# Mutations in a minibinder against a bacterial phage tail assembly protein

The surface that the binder covers on this phage tail assembly protein is built from helices, with adjoining strands and loops. It mixes acidic and basic side chains with nonpolar ones. All structures and binding outcomes described here are computed, not measured.

Target sequence: MEIKLSKEIEFEGKKYAELAIDLDELTGRDLVDAGVEASAITGRPVTDIDKTYQTCVAAKAAKVPPDMLFTLPARDFAKITSRVQNFLLSD

Starting binder, 66 residues: SEEEQEAYEDKQAEIKRIINSAKSLKELEKAVEEVKKLIEEFAEKYPSYRKIFYLLMYEFRRRKLQ

The two are predicted to dock like this:
Amino acid sequence: MEIKLSKEIEFEGKKYAELAIDLDELTGRDLVDAGVEASAITGRPVTDIDKTYQTCVAAKAAKVPPDMLFTLPARDFAKITSRVQNFLLSD
Amino acid sequence: SEEEQEAYEDKQAEIKRIINSAKSLKELEKAVEEVKKLIEEFAEKYPSYRKIFYLLMYEFRRRKLQ
């Protein structure tokens, strides 16, 4: 999916106005690796409903650093993490 | 970018291998110091990944000590 951000953001010298988040291109390895990344961030195991995990999954799909997604406006962040949660939990 | 993501994933795999190959606490301490140097070299080109790599290094170390 493509998401136009509610405002342009700048993260470590790079500007972002939209993100392409292609969840269907992810592999099982990507989801496992996102779990390791999220656990590294939180210091604890994570689950499919954990916002940090959902953020790391989205970052892999968008090919951006996870820390960039944490800087997004809350509305954009909520839309992205909600979409990832649906992807992870749907039949 | 795709190039950044591939470089990140390759380096993450290398860091994991270095930490996981240690067979003693002494070797693990040496491996951690080697990885710190690799992280700083990588961060010269891709500074956005410095923080997550340090977190990942300590996560791999923590899992190995379990």

The starting design has no reliably predicted binding mode. Each candidate is made from, and compared with, the template, meaning the best design so far.

## E4Q/Y8F

The E4Q/Y8F candidate is predicted to bind more weakly. The mutations remove a negative charge and a hydroxyl from the binder's first helix. Neither design has a dependable placement on the target, so contacts cannot explain the decline.

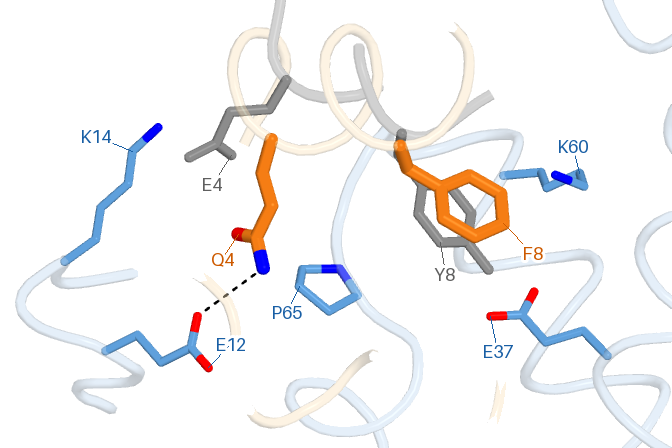
E4Q/Y8F near target Glu12, Lys14 and Glu37, with old side chains gray, new ones orange and target residues blue. Each close-up shows one of several predicted models, with close polar atoms joined by dashes; only those that persist from model to model count as bonds in the text.

## L56A

For L56A, the predicted effect is negative. Alanine removes most of a nonpolar side chain from the third helix, but with the binder's placement still uncertain, no lost contact can be identified.

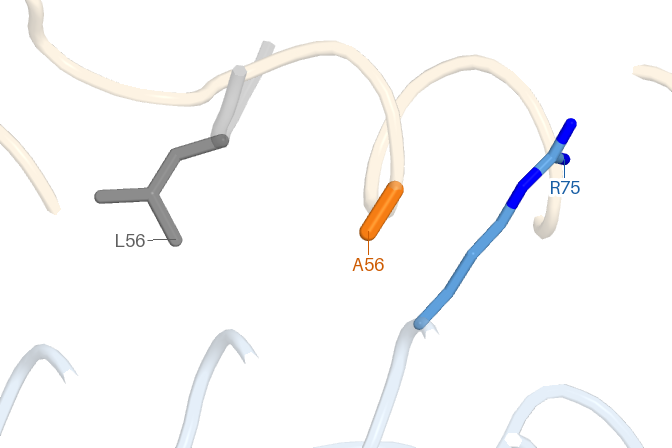
L56A near target Arg75, with the old binder laid onto the new pose.

## F53L/Y58E

With F53L/Y58E, the binder is predicted to bind much more tightly, and this candidate becomes the template. Two aromatic residues in the third helix give way to leucine and glutamate. The binder now takes a defined position, yet neither new residue makes consistent contact with the target. The benefit may be indirect, perhaps through the binder's own packing, and cannot be assigned to either mutation alone.

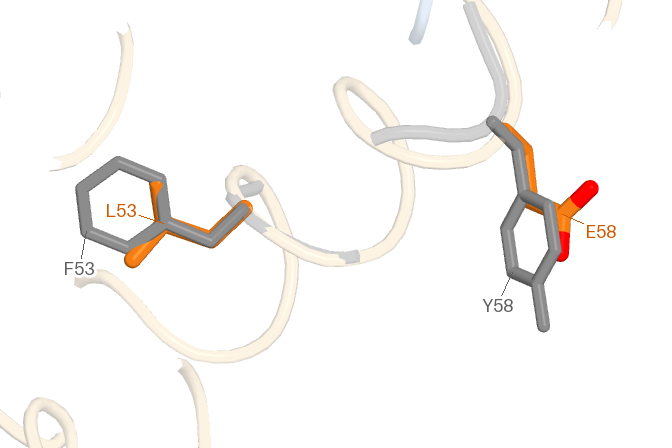
F53L/Y58E, with no target residue close enough to be drawn.

## L56W/F60L

L56W/F60L leaves predicted binding essentially unchanged, and the template stays. In the third helix, Leu56 rests against target Val36, Glu37 and Ala40; tryptophan keeps the first two and trades Ala40 for Asp33. Binder Phe60 lies against target Val36, which leucine only grazes. Elsewhere, hydrogen bonds form to target Glu12 and Glu37, while binder Glu9 loses its salt bridge to target Lys60. Gains and losses may cancel.

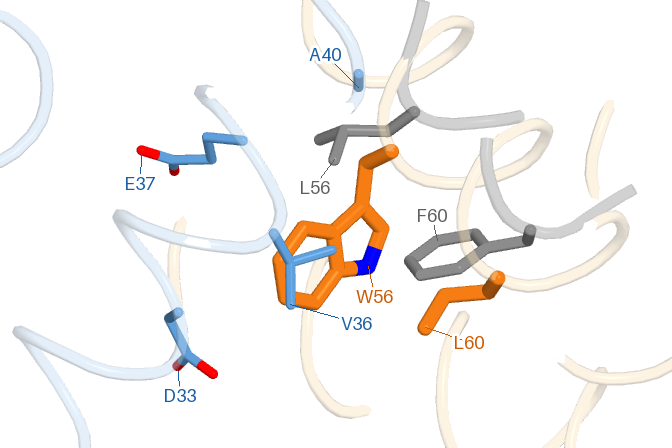
L56W/F60L beside target Asp33, Val36, Glu37 and Ala40.

## E59W/R63M

The predicted effect of E59W/R63M is neutral, so neither mutation is kept. Like Glu59, the tryptophan sits on target Ser39 and Ala40, and it also reaches Gly43 and Arg44. Methionine gives up the faint contact of binder Arg63 with target Val36 and Ser39. Covering more surface at this end of the third helix brings no net benefit in this pairing.

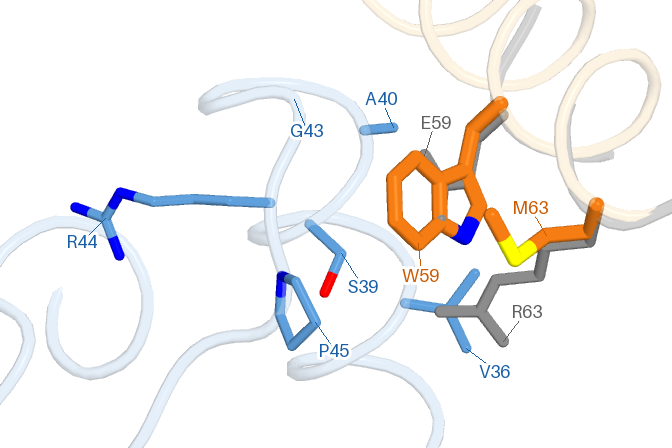
E59W/R63M near target Val36, Ser39, Ala40, Gly43 and Arg44.

## Q5Y

Q5Y is predicted to bind far more tightly and is carried forward. In the first helix, Gln5 only brushes target Lys60, Lys63 and Val64. Tyrosine packs against all three and hydrogen-bonds to Lys60. Its ring probably suits the valine and the long hydrocarbon stems of the lysines, while its hydroxyl offers a polar partner. Binder Glu2 also gains a salt bridge to target Lys63, although binder Ser1 loses a backbone hydrogen bond there and binder Tyr8 stops packing against target Glu37.

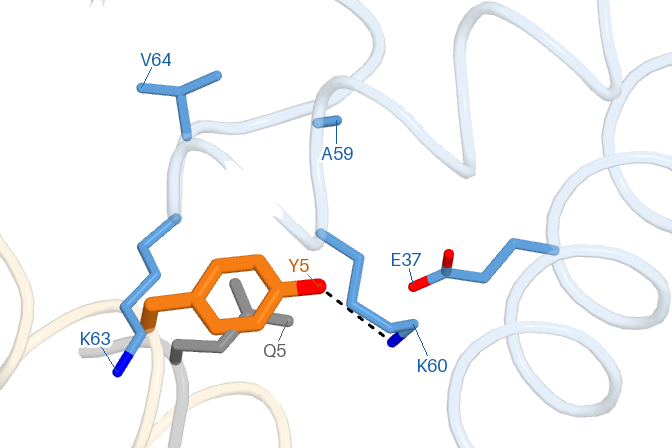
Q5Y beside target Lys60, Lys63 and Val64.

## K51H

K51H has a positive predicted effect and joins the template. Lys51, in the third helix, hardly reaches target Asp67 despite its complementary charge. Histidine both lies against Asp67 and hydrogen-bonds to it, and binder Tyr49 gains contact with target Val64. A compact, rigid ring may hold a hydrogen-bonding group in place better than a flexible lysine does.

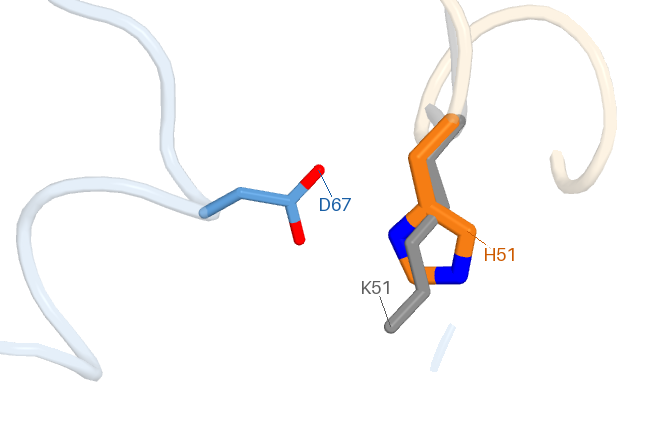
K51H beside target Asp67.

## Y49H

The Y49H candidate is predicted to bind much more weakly. Tyr49, in the third helix, covers target Val64 and Pro65, whereas histidine retains only Pro65. Binder Tyr5 also loses Val64, binder Ser48 loses target Phe11, and binder Glu9 shifts from target Asp30 toward the similarly charged Asp33 and Glu37. The smaller, more polar ring seems a poor match for this nonpolar patch.

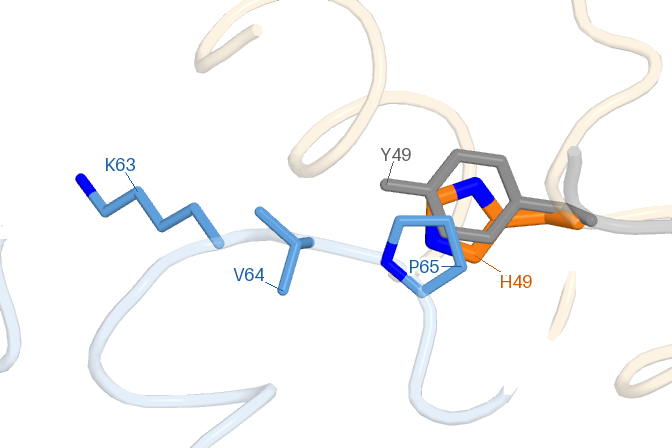
Y49H near target Lys63, Val64 and Pro65.

## E9W

Weaker binding is predicted for E9W. Glu9, in the first helix, forms a salt bridge with target Lys60 but lies close to the like charge of Asp30. Tryptophan removes both interactions and leans on target Asp33 and Glu37, while binder Tyr49 loses target Val64. The salt bridge appears to be worth more than relief from the repulsion, and acidic neighbors probably offer a large aromatic ring little in return.

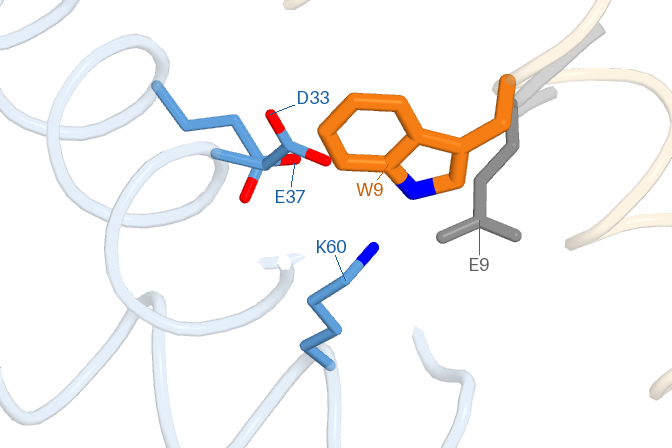
E9W among target Asp33, Glu37 and Lys60.

## S48F

For S48F, the predicted effect is strongly negative. Ser48, near the start of the third helix, nestles against target Phe11, Glu12 and Pro65. Phenylalanine loses Phe11, and other contacts go too: the salt bridge from binder Glu4 to target Lys14, Tyr49's contact with target Val64, and His51's packing against target Asp67. These scattered losses suggest that the ring is too bulky and displaces the binder.

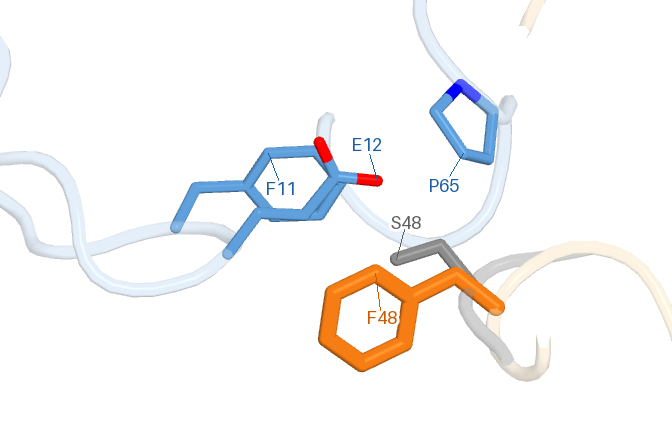
S48F beside target Phe11, Glu12 and Pro65.

## Y5F/L56Y

Y5F/L56Y is predicted to bind far more weakly. The candidate no longer has a trustworthy placement on the target. Phenylalanine lacks Tyr5's hydroxyl, the likely source of the hydrogen bond to target Lys60, while tyrosine replaces the leucine lying on target Val36, Glu37 and Ala40. The earlier tolerance of Trp56 points tentatively to position 5, but neither mutation is tested alone.

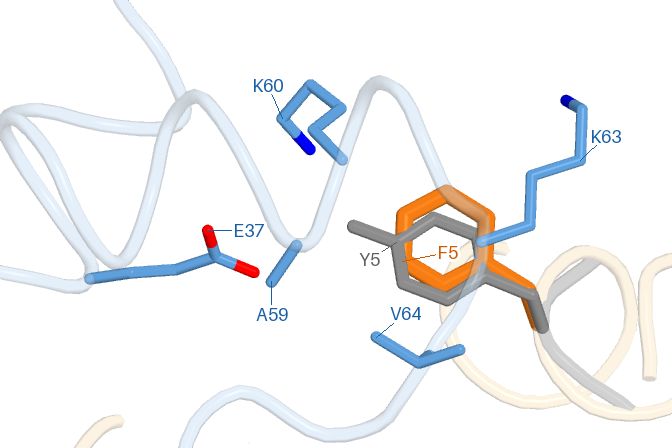
Y5F near target Lys60, Lys63 and Val64, with the variant laid onto the earlier design's pose.

## E2K

E2K makes no appreciable difference to predicted binding and is not adopted. Glutamate and lysine at this position in the first helix both rest against target Lys63. The salt bridge seen after Q5Y is absent from the current template, which may explain why reversing the charge matters so little.

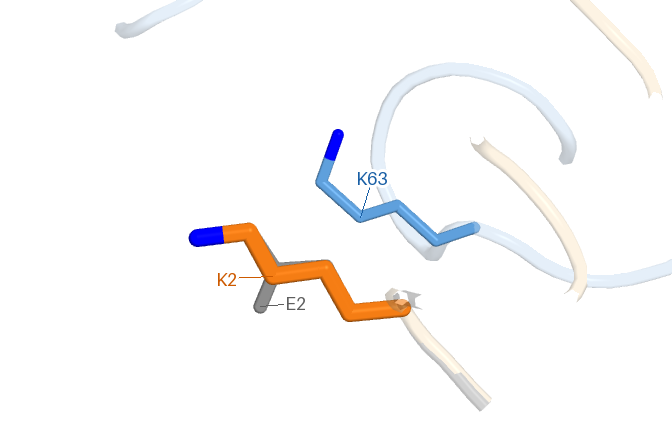
E2K beside target Lys63.

## S48V/E59N

The S48V/E59N pair has a large negative predicted effect. Valine keeps the serine's contacts with target Phe11, Glu12 and Pro65 and adds Lys14, while asparagine keeps target Ala40 but loses Ser39. Binder Ile52 gains contacts with target Pro66 and Asp67, and Tyr49 again loses target Val64. Crowding at position 48 would fit the S48F result, although the shorter side chain at position 59 may also contribute.

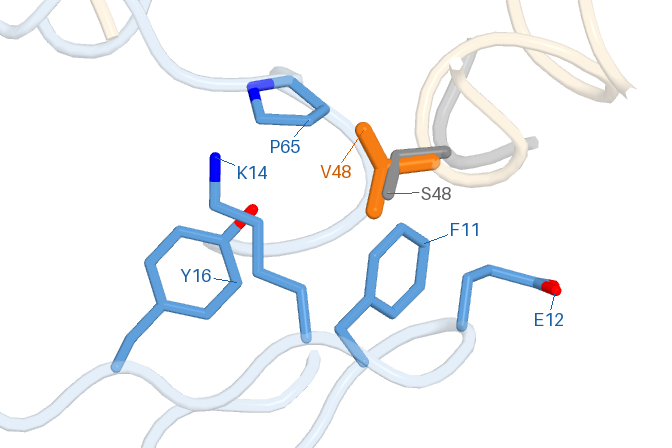
S48V near target Phe11, Glu12, Lys14 and Pro65.

## Y49M

With Y49M, the binder is predicted to bind much more weakly. Tyrosine's contacts with target Val64 and Pro65 give way to an uncertain binding mode. Methionine is nonpolar but flexible, so this result and Y49H together suggest that the site needs a broad aromatic ring, beyond hydrophobicity alone.

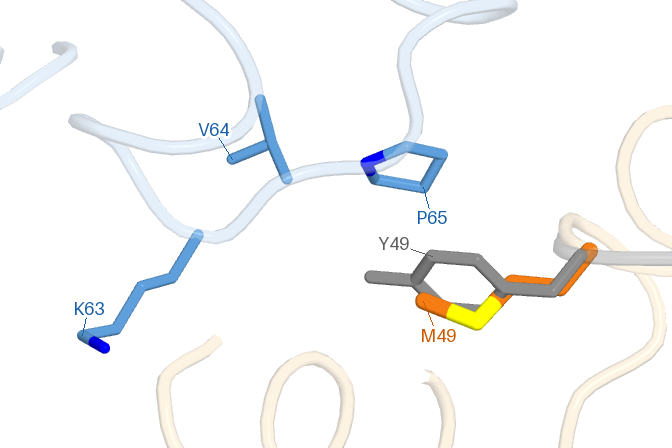
Y49M near target Val64 and Pro65, with the variant laid onto the earlier design's pose.

## Y5E

The predicted effect of Y5E is sharply negative. Glutamate could in principle pair with target Lys60 or Lys63, yet the binder loses its defined position. As with the original glutamine, there is no ring to cover these lysines and Val64, and opposite charge apparently cannot compensate.

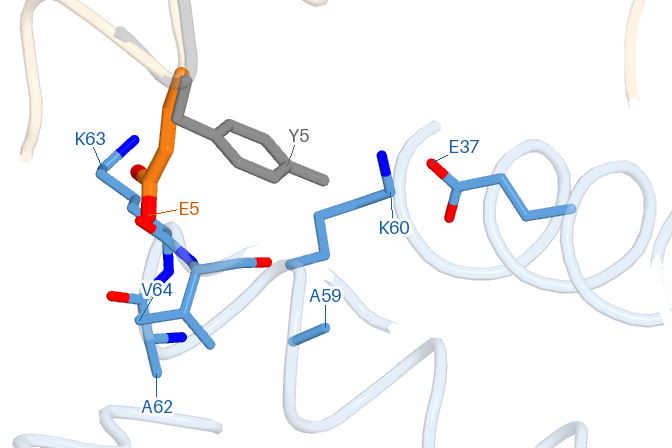
Y5E near target Lys60, Lys63 and Val64, with the variant laid onto the earlier design's pose.

## Y8M/R63L

Y8M/R63L is predicted to bind far more weakly. No reliable complex emerges. In the template, Tyr8 hydrogen-bonds to target Glu37, a role that methionine cannot fill, while binder Arg63 only skims target Val36 and Ser39. Since R63M is tolerated alongside E59W, losing Tyr8 is the likelier cause, though it is not isolated.

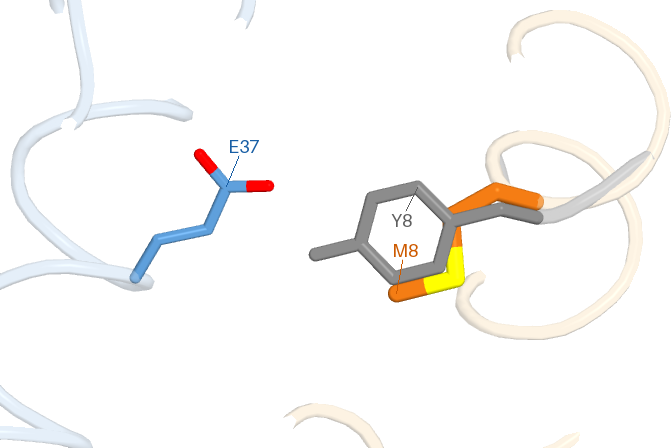
Y8M near target Glu37, with the variant laid onto the earlier design's pose.

## The resulting design

The best design carries Q5Y/K51H/F53L/Y58E. It has a confidently modelled interface and is predicted to bind much more tightly than the starting design.

Final sequence: SEEEYEAYEDKQAEIKRIINSAKSLKELEKAVEEVKKLIEEFAEKYPSYRHILYLLMEEFRRRKLQ

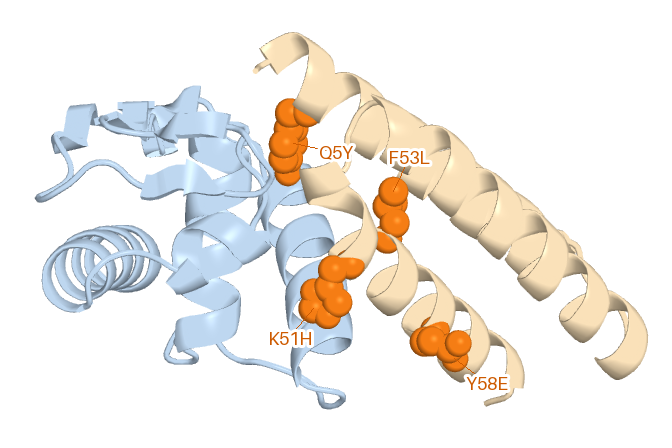
The whole final complex, with the target pale blue, the binder pale orange and side chains that differ from the start as orange spheres.

## What the predictions favor

The predictions favor tyrosines at binder positions 5 and 49, which together cover target Lys60, Lys63, Val64 and Pro65. Position 48 appears to need a small residue such as serine against target Phe11, Glu12 and Pro65. Histidine suits position 51, opposite target Asp67, and glutamate suits position 9, opposite target Lys60.

Less directly supported are Tyr8, hydrogen-bonded to target Glu37, and Glu4, paired with target Lys14. Binder Ile52, Leu55 and Leu56 supply nonpolar packing across target Val36, Ala40 and Ile41. Leu53 and Glu58 are favored as a pair despite lacking consistent target contact.

The changes to avoid are bulk at position 48, replacement of the tyrosines at 5 and 49, and exchange of the Glu9 salt bridge for a large aromatic residue. Reversing the charge at position 2 brings no predicted gain, nor does tryptophan at 56 or 59 in the combinations tried.